# Changing a minibinder's interface with adenylate kinase

The target was adenylate kinase from Candidatus Gottesmanbacteria, or possibly one domain of it. Adenylate kinases transfer phosphate between adenine nucleotides. The site was a mostly helical surface formed by stretches near the two ends of the sequence.

Target sequence: MHLIIYGPEGSGKGTQANVLSKYYHLPIITSGDLVRAMAEADKGSIGQACRQALESGTYVSDDVMFEIWRQKLATREAKKGFILDGFPRNKHQAEFLLDQVKKNGYKIDRVIYITLGDEEAHRRLKKRNRKLFEGSTEFHDSPERITQRLATYRAREKETLAYFKEMKLLTEINGEQAVEEVFHEIVSG

Starting minibinder, 91 residues: MLSKRLRKLLDEIFEKIQAERRRIFSKYPGVPEEVKQEAYYEVVEYHLEKAREAIESSDDDLSDEEKERQFKELQISLIVALVRAEEREEQ

Backbone model:
């Protein structure tokens, strides 16, 4: 079983990924975990790029990222099943992913999109900002700043979601429920 | 929506699983993390099987379908509780 969990910042997708992982016995795979693993294991140029990115706190190039994912998606472990969290982040990455799994003889079964309404997303982001920036209110308590971050997340998601919907992979779940209720909808679908 | 009896069973199982999780991750320093994680999953599965047996063997008048619904509700509640406990420890 091969799942993608997707949703805006504040949607609770990370918690749902952890619950799914326990329920289905599926590993969660993230780009960050792969970069760290490659930095440790690979002595070549890919490993060096990963080590440099980690040391400098930057992202690897798109070419390095796609090579890391190509190698991971070709493994026997990946063929057995997984949950992807935080990848793909755009349509190009989504097209790459679907092409790679097909080449390796398996498919993505579902893309689970946990939704939030704008008011609920705004409230959750505002609460998170206050926790991170105790003692400064201007930058993180600004309603305009929160609204812009939401618009940014919506724009990045729009094209990717449309692609998965066209592929008939998208399942939308209302994230404005208790964790148990969200999870029950995921596994009952 | 768990009954008082099922809530008590959930709490007992949760505490047993948490105690075993702490033992697995503290007493085996030379064991790979993947092996510890598999042992933890086996502990969770063991306790879920015991809970299923307890629900199925109860002498109430519930149908097999209602007993299965009770088990599924307990299973989901337990898994969510375990995940929340793990997330708090990672902070």
């Amino acid at each position: 079983m091969h799942l993608i969990i997707y949703g805006p910042e504040g949607s609770g997708k990370g918690t749902q990924a952890n619950v799914l992982s326990k329920y289905y016995h599926l590993p969660i795979i993230t780009s960050g975990d792969l970069v760290r693993a490659m930095a440790e294991a690979d002595k070549g140029s890919i490993g060096q790029a990963c080590r440099q990115a980690l040391e400098s706190g930057t992202y690897v190039s798109d070419d390095v990222m796609f090579e890391i994912w190509r190698q991971k998606l070709a493994t026997r472990e990946a063929k057995k099943g997984f949950i992807l969290d935080g990848f793909p982040r755009n349509k190009h990455q989504a097209e790459f992913l679907l092409d790679q799994v097909k080449k390796n003889g398996y498919k993505i079964d579902r893309v689970i999109y946990i939704t939030l309404g704008d008011e609920e997303a705004h409230r959750r982001l505002k609460k998170r900002n206050r926790k991170l920036f105790e003692g400064s209110t201007e930058f993180h308590d600004s309603p305009e700043r929160i609204t812009q971050r939401l618009a940014t997340y919506r724009a990045r998601e729009k094209e990717t979601l449309a692609y998965f919907k066209e592929m008939k992979l998208l399942t939308e779940i209302n994230g404005e429920q208790a964790v148990e209720e969200v999870f029950h909808e995921i596994v009952s679908g | 929506m768990l009954s008082k009896r099922l809530r008590k069973l959930l709490d007992e199982i949760f505490e047993k699983i948490q105690a075993e999780r702490r033992r697995i991750f503290s007493k085996y320093p030379g064991v790979p993390e993947e092996v510890k994680q598999e042992a933890y999953y086996e502990v969770v599965e063991y306790h879920l099987e015991k809970a299923r047996e307890a629900i199925e063997s109860s002498d109430d008048d519930l149908s097999d379908e209602e007993k299965e619904r009770q088990f599924k509700e307990l299973q989901i509640s337990l898994i969510v509780a375990l995940v929340r406990a793990e997330e708090r420890e990672e902070q």

All structures and outcomes described here were predicted by computation at the binding interface, not measured.

The binder initially met the target mainly through helix 3. Its Ile76, Ile79, Val80 and Val83 covered a patch that included target Val19, Tyr23, Val179 and Phe183. Binder Glu86 formed a salt bridge with target Lys22, and binder Glu87 hydrogen-bonded to target Thr15 and Asn18. Every change below was made in the binder, and each candidate was compared with its parent, the best design up to that point.

## 1. Glu45Gly and Arg84Glu

Glu45Gly with Arg84Glu gave a large predicted loss, and the parent was kept. Glu45, in helix 2, had hydrogen-bonded to target His25, while Arg84 had rested against target Val179. The candidate could not be placed reliably on the target. Glycine may have loosened the helix, or the new carboxylate may have suited the nonpolar valine poorly.

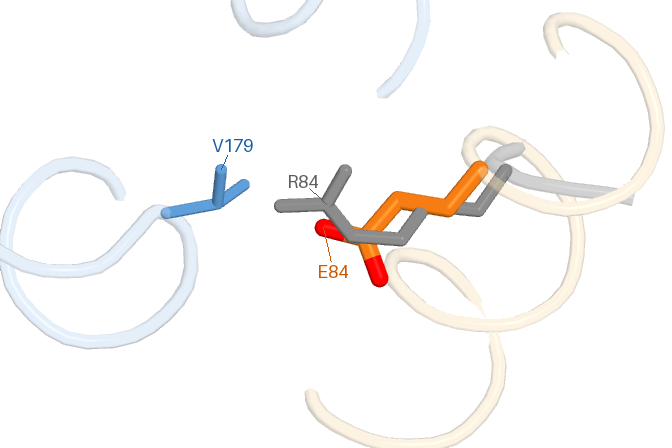
Arg84Glu beside target Val179, with the old side chain gray, the new one orange and target residues blue. In every panel, a dashed line is a polar contact in that particular model; a bond that most other predictions lack is treated as absent in the text.

## 2. Ile76Tyr and Glu86Asp

Pairing Ile76Tyr with Glu86Asp produced a large predicted loss, so neither was retained. Ile76 had lain against target Phe183 and His184, where tyrosine may have been too bulky. Aspartate kept the charge that attracted target Lys22 but shortened the reach. Without a dependable model of the complex, both explanations remained inferences.

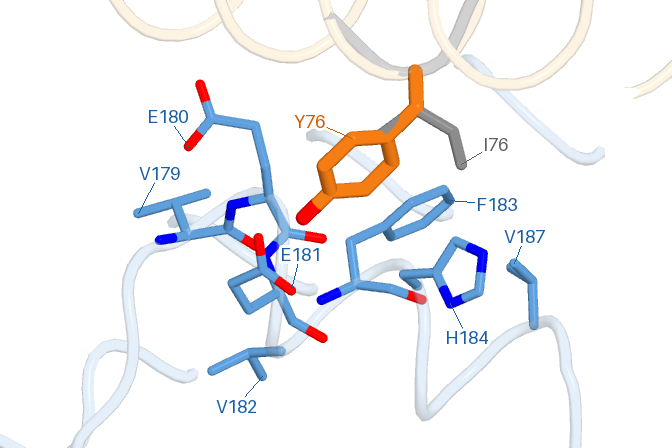
Ile76Tyr overlaid on the parent's pose, near target Glu180, Phe183 and His184.

## 3. Gln75Val and Val80Arg

The candidate carrying Gln75Val and Val80Arg was dropped after a large predicted loss. Gln75 had contacted target Tyr23, and Val80 had nestled among target Val19, Val179 and Glu180. No convincing arrangement emerged for the candidate. Although arginine can pair with glutamate, its long, charged side chain plausibly fitted badly between the target's valines.

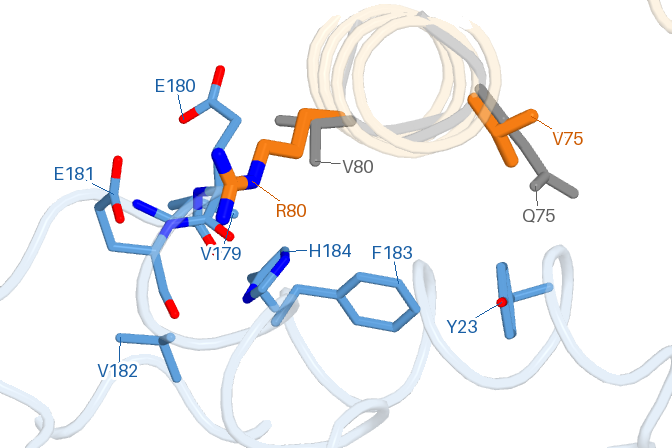
Val80Arg and Gln75Val overlaid on the parent's pose, with target Tyr23, Val179 and Glu180.

## 4. Ser77Tyr and Ile79Leu

Ser77Tyr and Ile79Leu, both in helix 3, brought a large predicted gain, and this candidate became the parent. Ser77 had made no consistent contact, whereas Tyr77 reached target Glu180. Leu79 kept isoleucine's contacts with target Lys22 and Tyr23 but gave up Val19. The aromatic ring may have added useful packing surface, and leucine generally favors helices more than isoleucine does, but their contributions could not be separated.

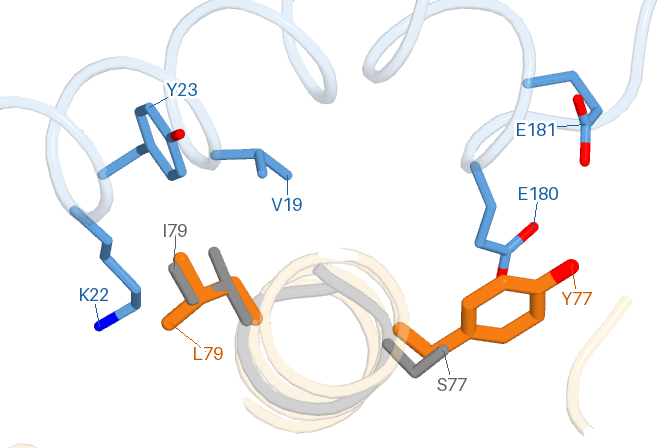
Ile79Leu and Ser77Tyr with target Val19, Lys22, Tyr23 and Glu180.

## 5. Leu79Gly and Glu87Val

Combining Leu79Gly with Glu87Val led to a large predicted loss, leaving the parent in place. The candidate's position on the target was uncertain. Glycine removed the side chain that had met target Lys22 and Tyr23, and valine could not reproduce glutamate's hydrogen bonds to target Thr15 and Asn18. Either could have weakened the modelled hold of helix 3.

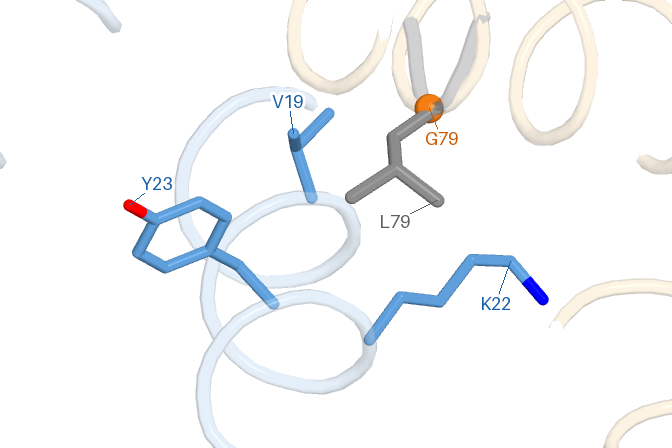
Leu79Gly overlaid on the parent's pose, beside target Val19, Lys22 and Tyr23.

## 6. Tyr40Arg, Val80Phe and Glu86Ser

With Tyr40Arg, Val80Phe and Glu86Ser, the predicted loss was large, and all were discarded. Tyr40 had grazed target Lys22, so the changes put a positive charge near that lysine while removing its salt-bridge partner, Glu86. Phenylalanine may also have overfilled the space by target Val19 and Val179, although no reliable complex was available to show this.

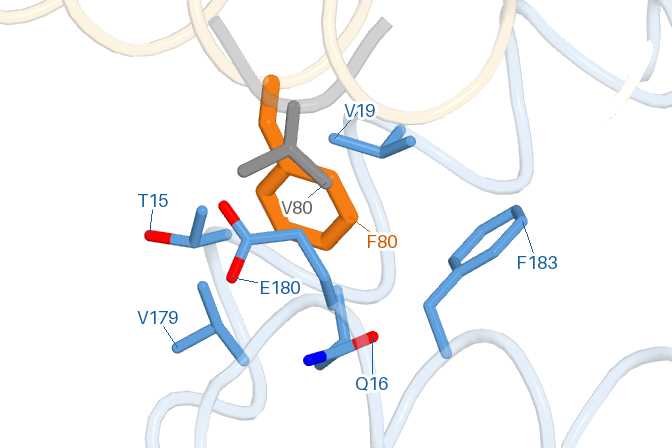
Val80Phe among target Val19, Val179, Glu180 and Phe183.

## 7. Glu73Gln, Glu86Lys and Glu87Ala

Glu73Gln, Glu86Lys and Glu87Ala together caused a large predicted loss, and the parent stood. Glu73 had only brushed target His184, but Glu86 had paired with target Lys22 and Glu87 with target Thr15 and Asn18. The candidate found no clear placement, perhaps because lysine repelled lysine and alanine offered no side-chain hydrogen bonds.

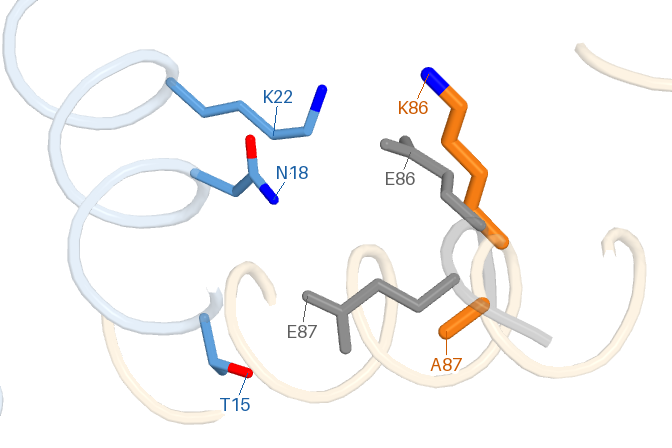
Glu87Ala and Glu86Lys with target Thr15, Asn18 and Lys22.

## 8. Glu73Ile, Ile76Val and Glu86Asp

Introducing Glu73Ile, Ile76Val and Glu86Asp resulted in a large predicted loss, so the candidate was set aside. Glu73 had been peripheral, whereas Ile76 had fitted against target Glu180, Phe183 and His184. Valine and aspartate each shortened a side chain by one carbon, possibly loosening both that fit and the bridge to target Lys22. The modelled complex was too uncertain to confirm either effect.

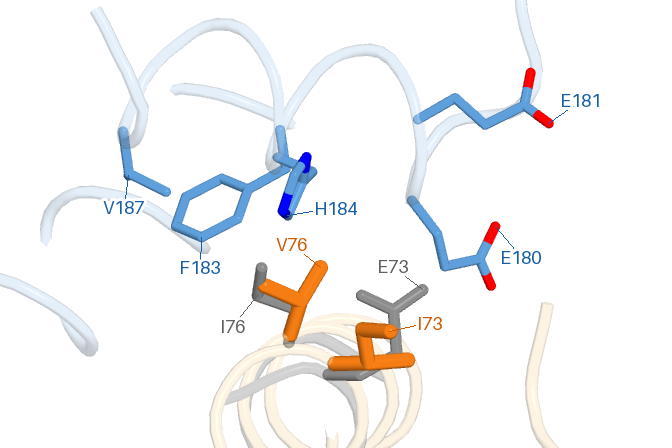
Ile76Val and Glu73Ile near target Glu180, Phe183 and His184.

## 9. Tyr41Phe and Gln75Lys

Tyr41Phe with Gln75Lys yielded a predicted gain, and both were carried forward. Tyr41, in helix 2, had made only glancing contact with target Lys22, while Phe41 settled against the target's loop residue His25. Lys75 met target Tyr23 as glutamine had, and binder Arg84 lost its contact with target Val179. Removing the hydroxyl may have let the ring sit better, or lysine's long hydrocarbon stem may have suited Tyr23.

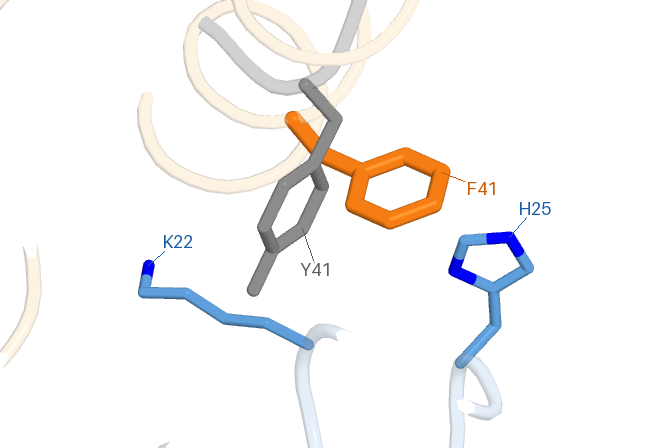
Tyr41Phe beside target Lys22 and His25.

## 10. Val83Thr and Glu86Asp

Val83Thr and Glu86Asp showed a large predicted loss and were not kept. Like valine, Thr83 lay against target Asn18 and Val19, but it exchanged packing against Lys22 for a hydrogen bond. Asp86 preserved the salt bridge to that lysine. The contacts alone did not explain so great a loss, though partly burying a hydroxyl beside Val19 may have been costly.

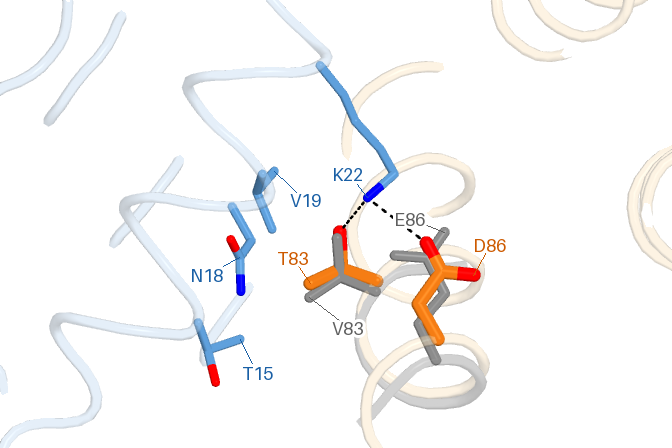
Val83Thr and Glu86Asp with target Asn18, Val19 and Lys22.

## 11. Lys75Phe and Glu87Gln

For Lys75Phe with Glu87Gln, the outcome was a large predicted loss, and the parent remained. Lys75 had leaned on target Tyr23, and Glu87 had touched and hydrogen-bonded to target Thr15. The candidate lacked a trustworthy bound arrangement. A rigid ring may have fitted poorly at position 75, or a neutral amide may have accepted hydrogen bonds less well than the carboxylate.

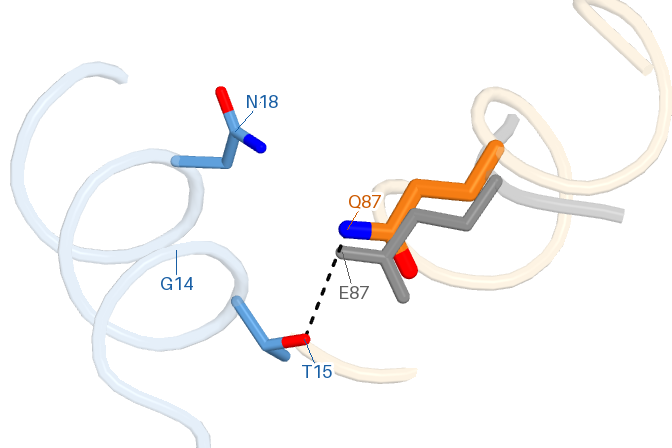
Glu87Gln near target Gly14, Thr15 and Asn18.

## 12. Glu45Tyr, Lys75Met and Tyr77His

The combination of Glu45Tyr, Lys75Met and Tyr77His was rejected with a large predicted loss. Glu45 had no stable contact in this parent, while Tyr45 hydrogen-bonded to the backbone of target Lys22 and Tyr23. Met75 still met target Tyr23, and His77 still met target Glu180. The contacts thus gave no clear explanation, and added hydrogen bonds did not guarantee a gain.

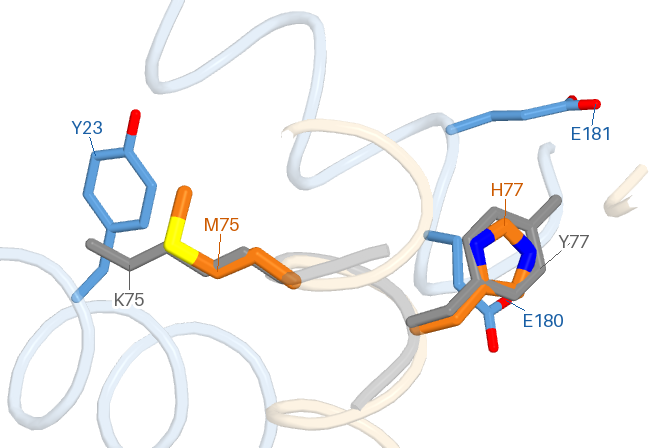
Tyr77His and Lys75Met with target Tyr23, Glu180 and Glu181.

## 13. Lys72Ala and Lys75Thr

Lys72Ala and Lys75Thr incurred a large predicted loss and went no further. Lys72 had skimmed target Tyr23, Val187 and Ser188, while Lys75 had contacted Tyr23 more fully. The candidate's placement was unresolved. Shortening both side chains may have uncovered the tyrosine, and threonine's branching near the backbone may have disfavored the helix.

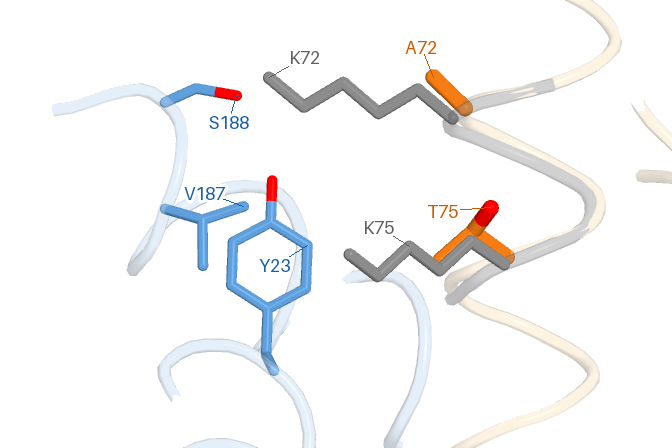
Lys75Thr and Lys72Ala near target Tyr23, Val187 and Ser188.

## 14. Glu45Arg and Val83Thr

Glu45Arg with Val83Thr registered a large predicted loss, so the parent was retained. Neither residue at position 45 engaged the target consistently. Thr83 kept target Val19 and hydrogen-bonded to Lys22 but lost Asn18, while binder Phe41 gained contact with Lys22. Together with candidate 10, this suggested that position 83 preferred a nonpolar side chain, although Val83Thr was never tested alone.

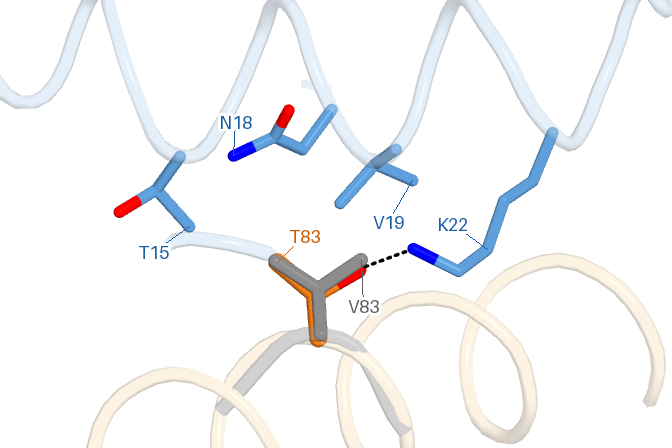
Val83Thr among target Thr15, Asn18, Val19 and Lys22.

## 15. Val44Ile, Asp61Gly and Leu74Phe

Val44Ile, Asp61Gly and Leu74Phe delivered a predicted gain and were adopted. Val44, in helix 2, had made no lasting contact, and the longer Ile44 just reached target Lys22. Position 61 in a loop and position 74 in helix 3 had no steady contact before or after. The interface therefore explained little, and the benefit may have arisen within the binder's own fold.

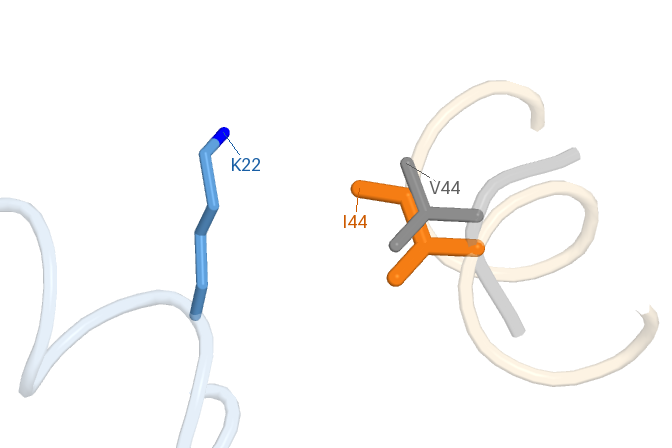
Val44Ile beside target Lys22.

## The resulting design and the target's preferences

Candidate 15 was the best overall, a large predicted gain over the start. It carried Tyr41Phe, Val44Ile, Asp61Gly, Leu74Phe, Gln75Lys, Ser77Tyr and Ile79Leu, and its interface was modelled with confidence.

Final sequence: MLSKRLRKLLDEIFEKIQAERRRIFSKYPGVPEEVKQEAYFEVIEYHLEKAREAIESSDDGLSDEEKERQFKEFKIYLLVALVRAEEREEQ

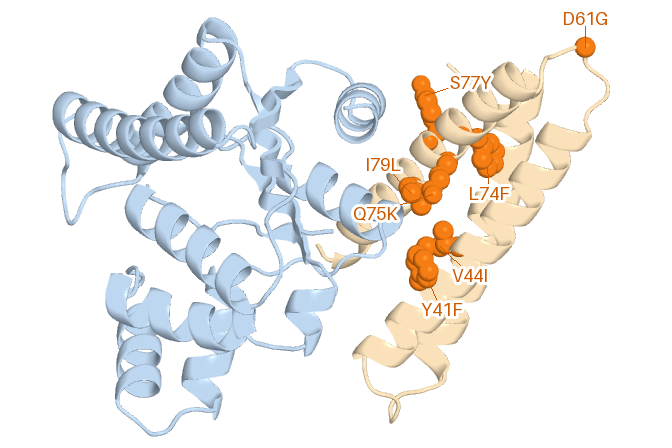
The whole final complex, with the target pale blue, the binder pale orange and side chains that differ from the start as orange spheres.

The predictions favored a helix 3 with medium-sized nonpolar side chains at the center of the interface: Ile76 against target Phe183 and His184, Leu79 against Lys22 and Tyr23, Val80 against Val19 and Val179, and Val83 against Asn18, Val19 and Lys22. Around these, they favored tyrosine at 77 beside target Glu180, lysine at 75 along target Tyr23, and glutamates at 86 and 87, the first for target Lys22 and the second for Thr15 and Asn18. Helix 2 met target His25 through the Phe41 ring and a hydrogen bond from Glu38.

The predictions disfavored candidates that resized position 76, enlarged 80, stripped the side chain from 79, made 83 polar, put an uncharged replacement at 75, or replaced Glu86 or Glu87, even conservatively. Because changes always came in groups, each of these preferences remained an inference.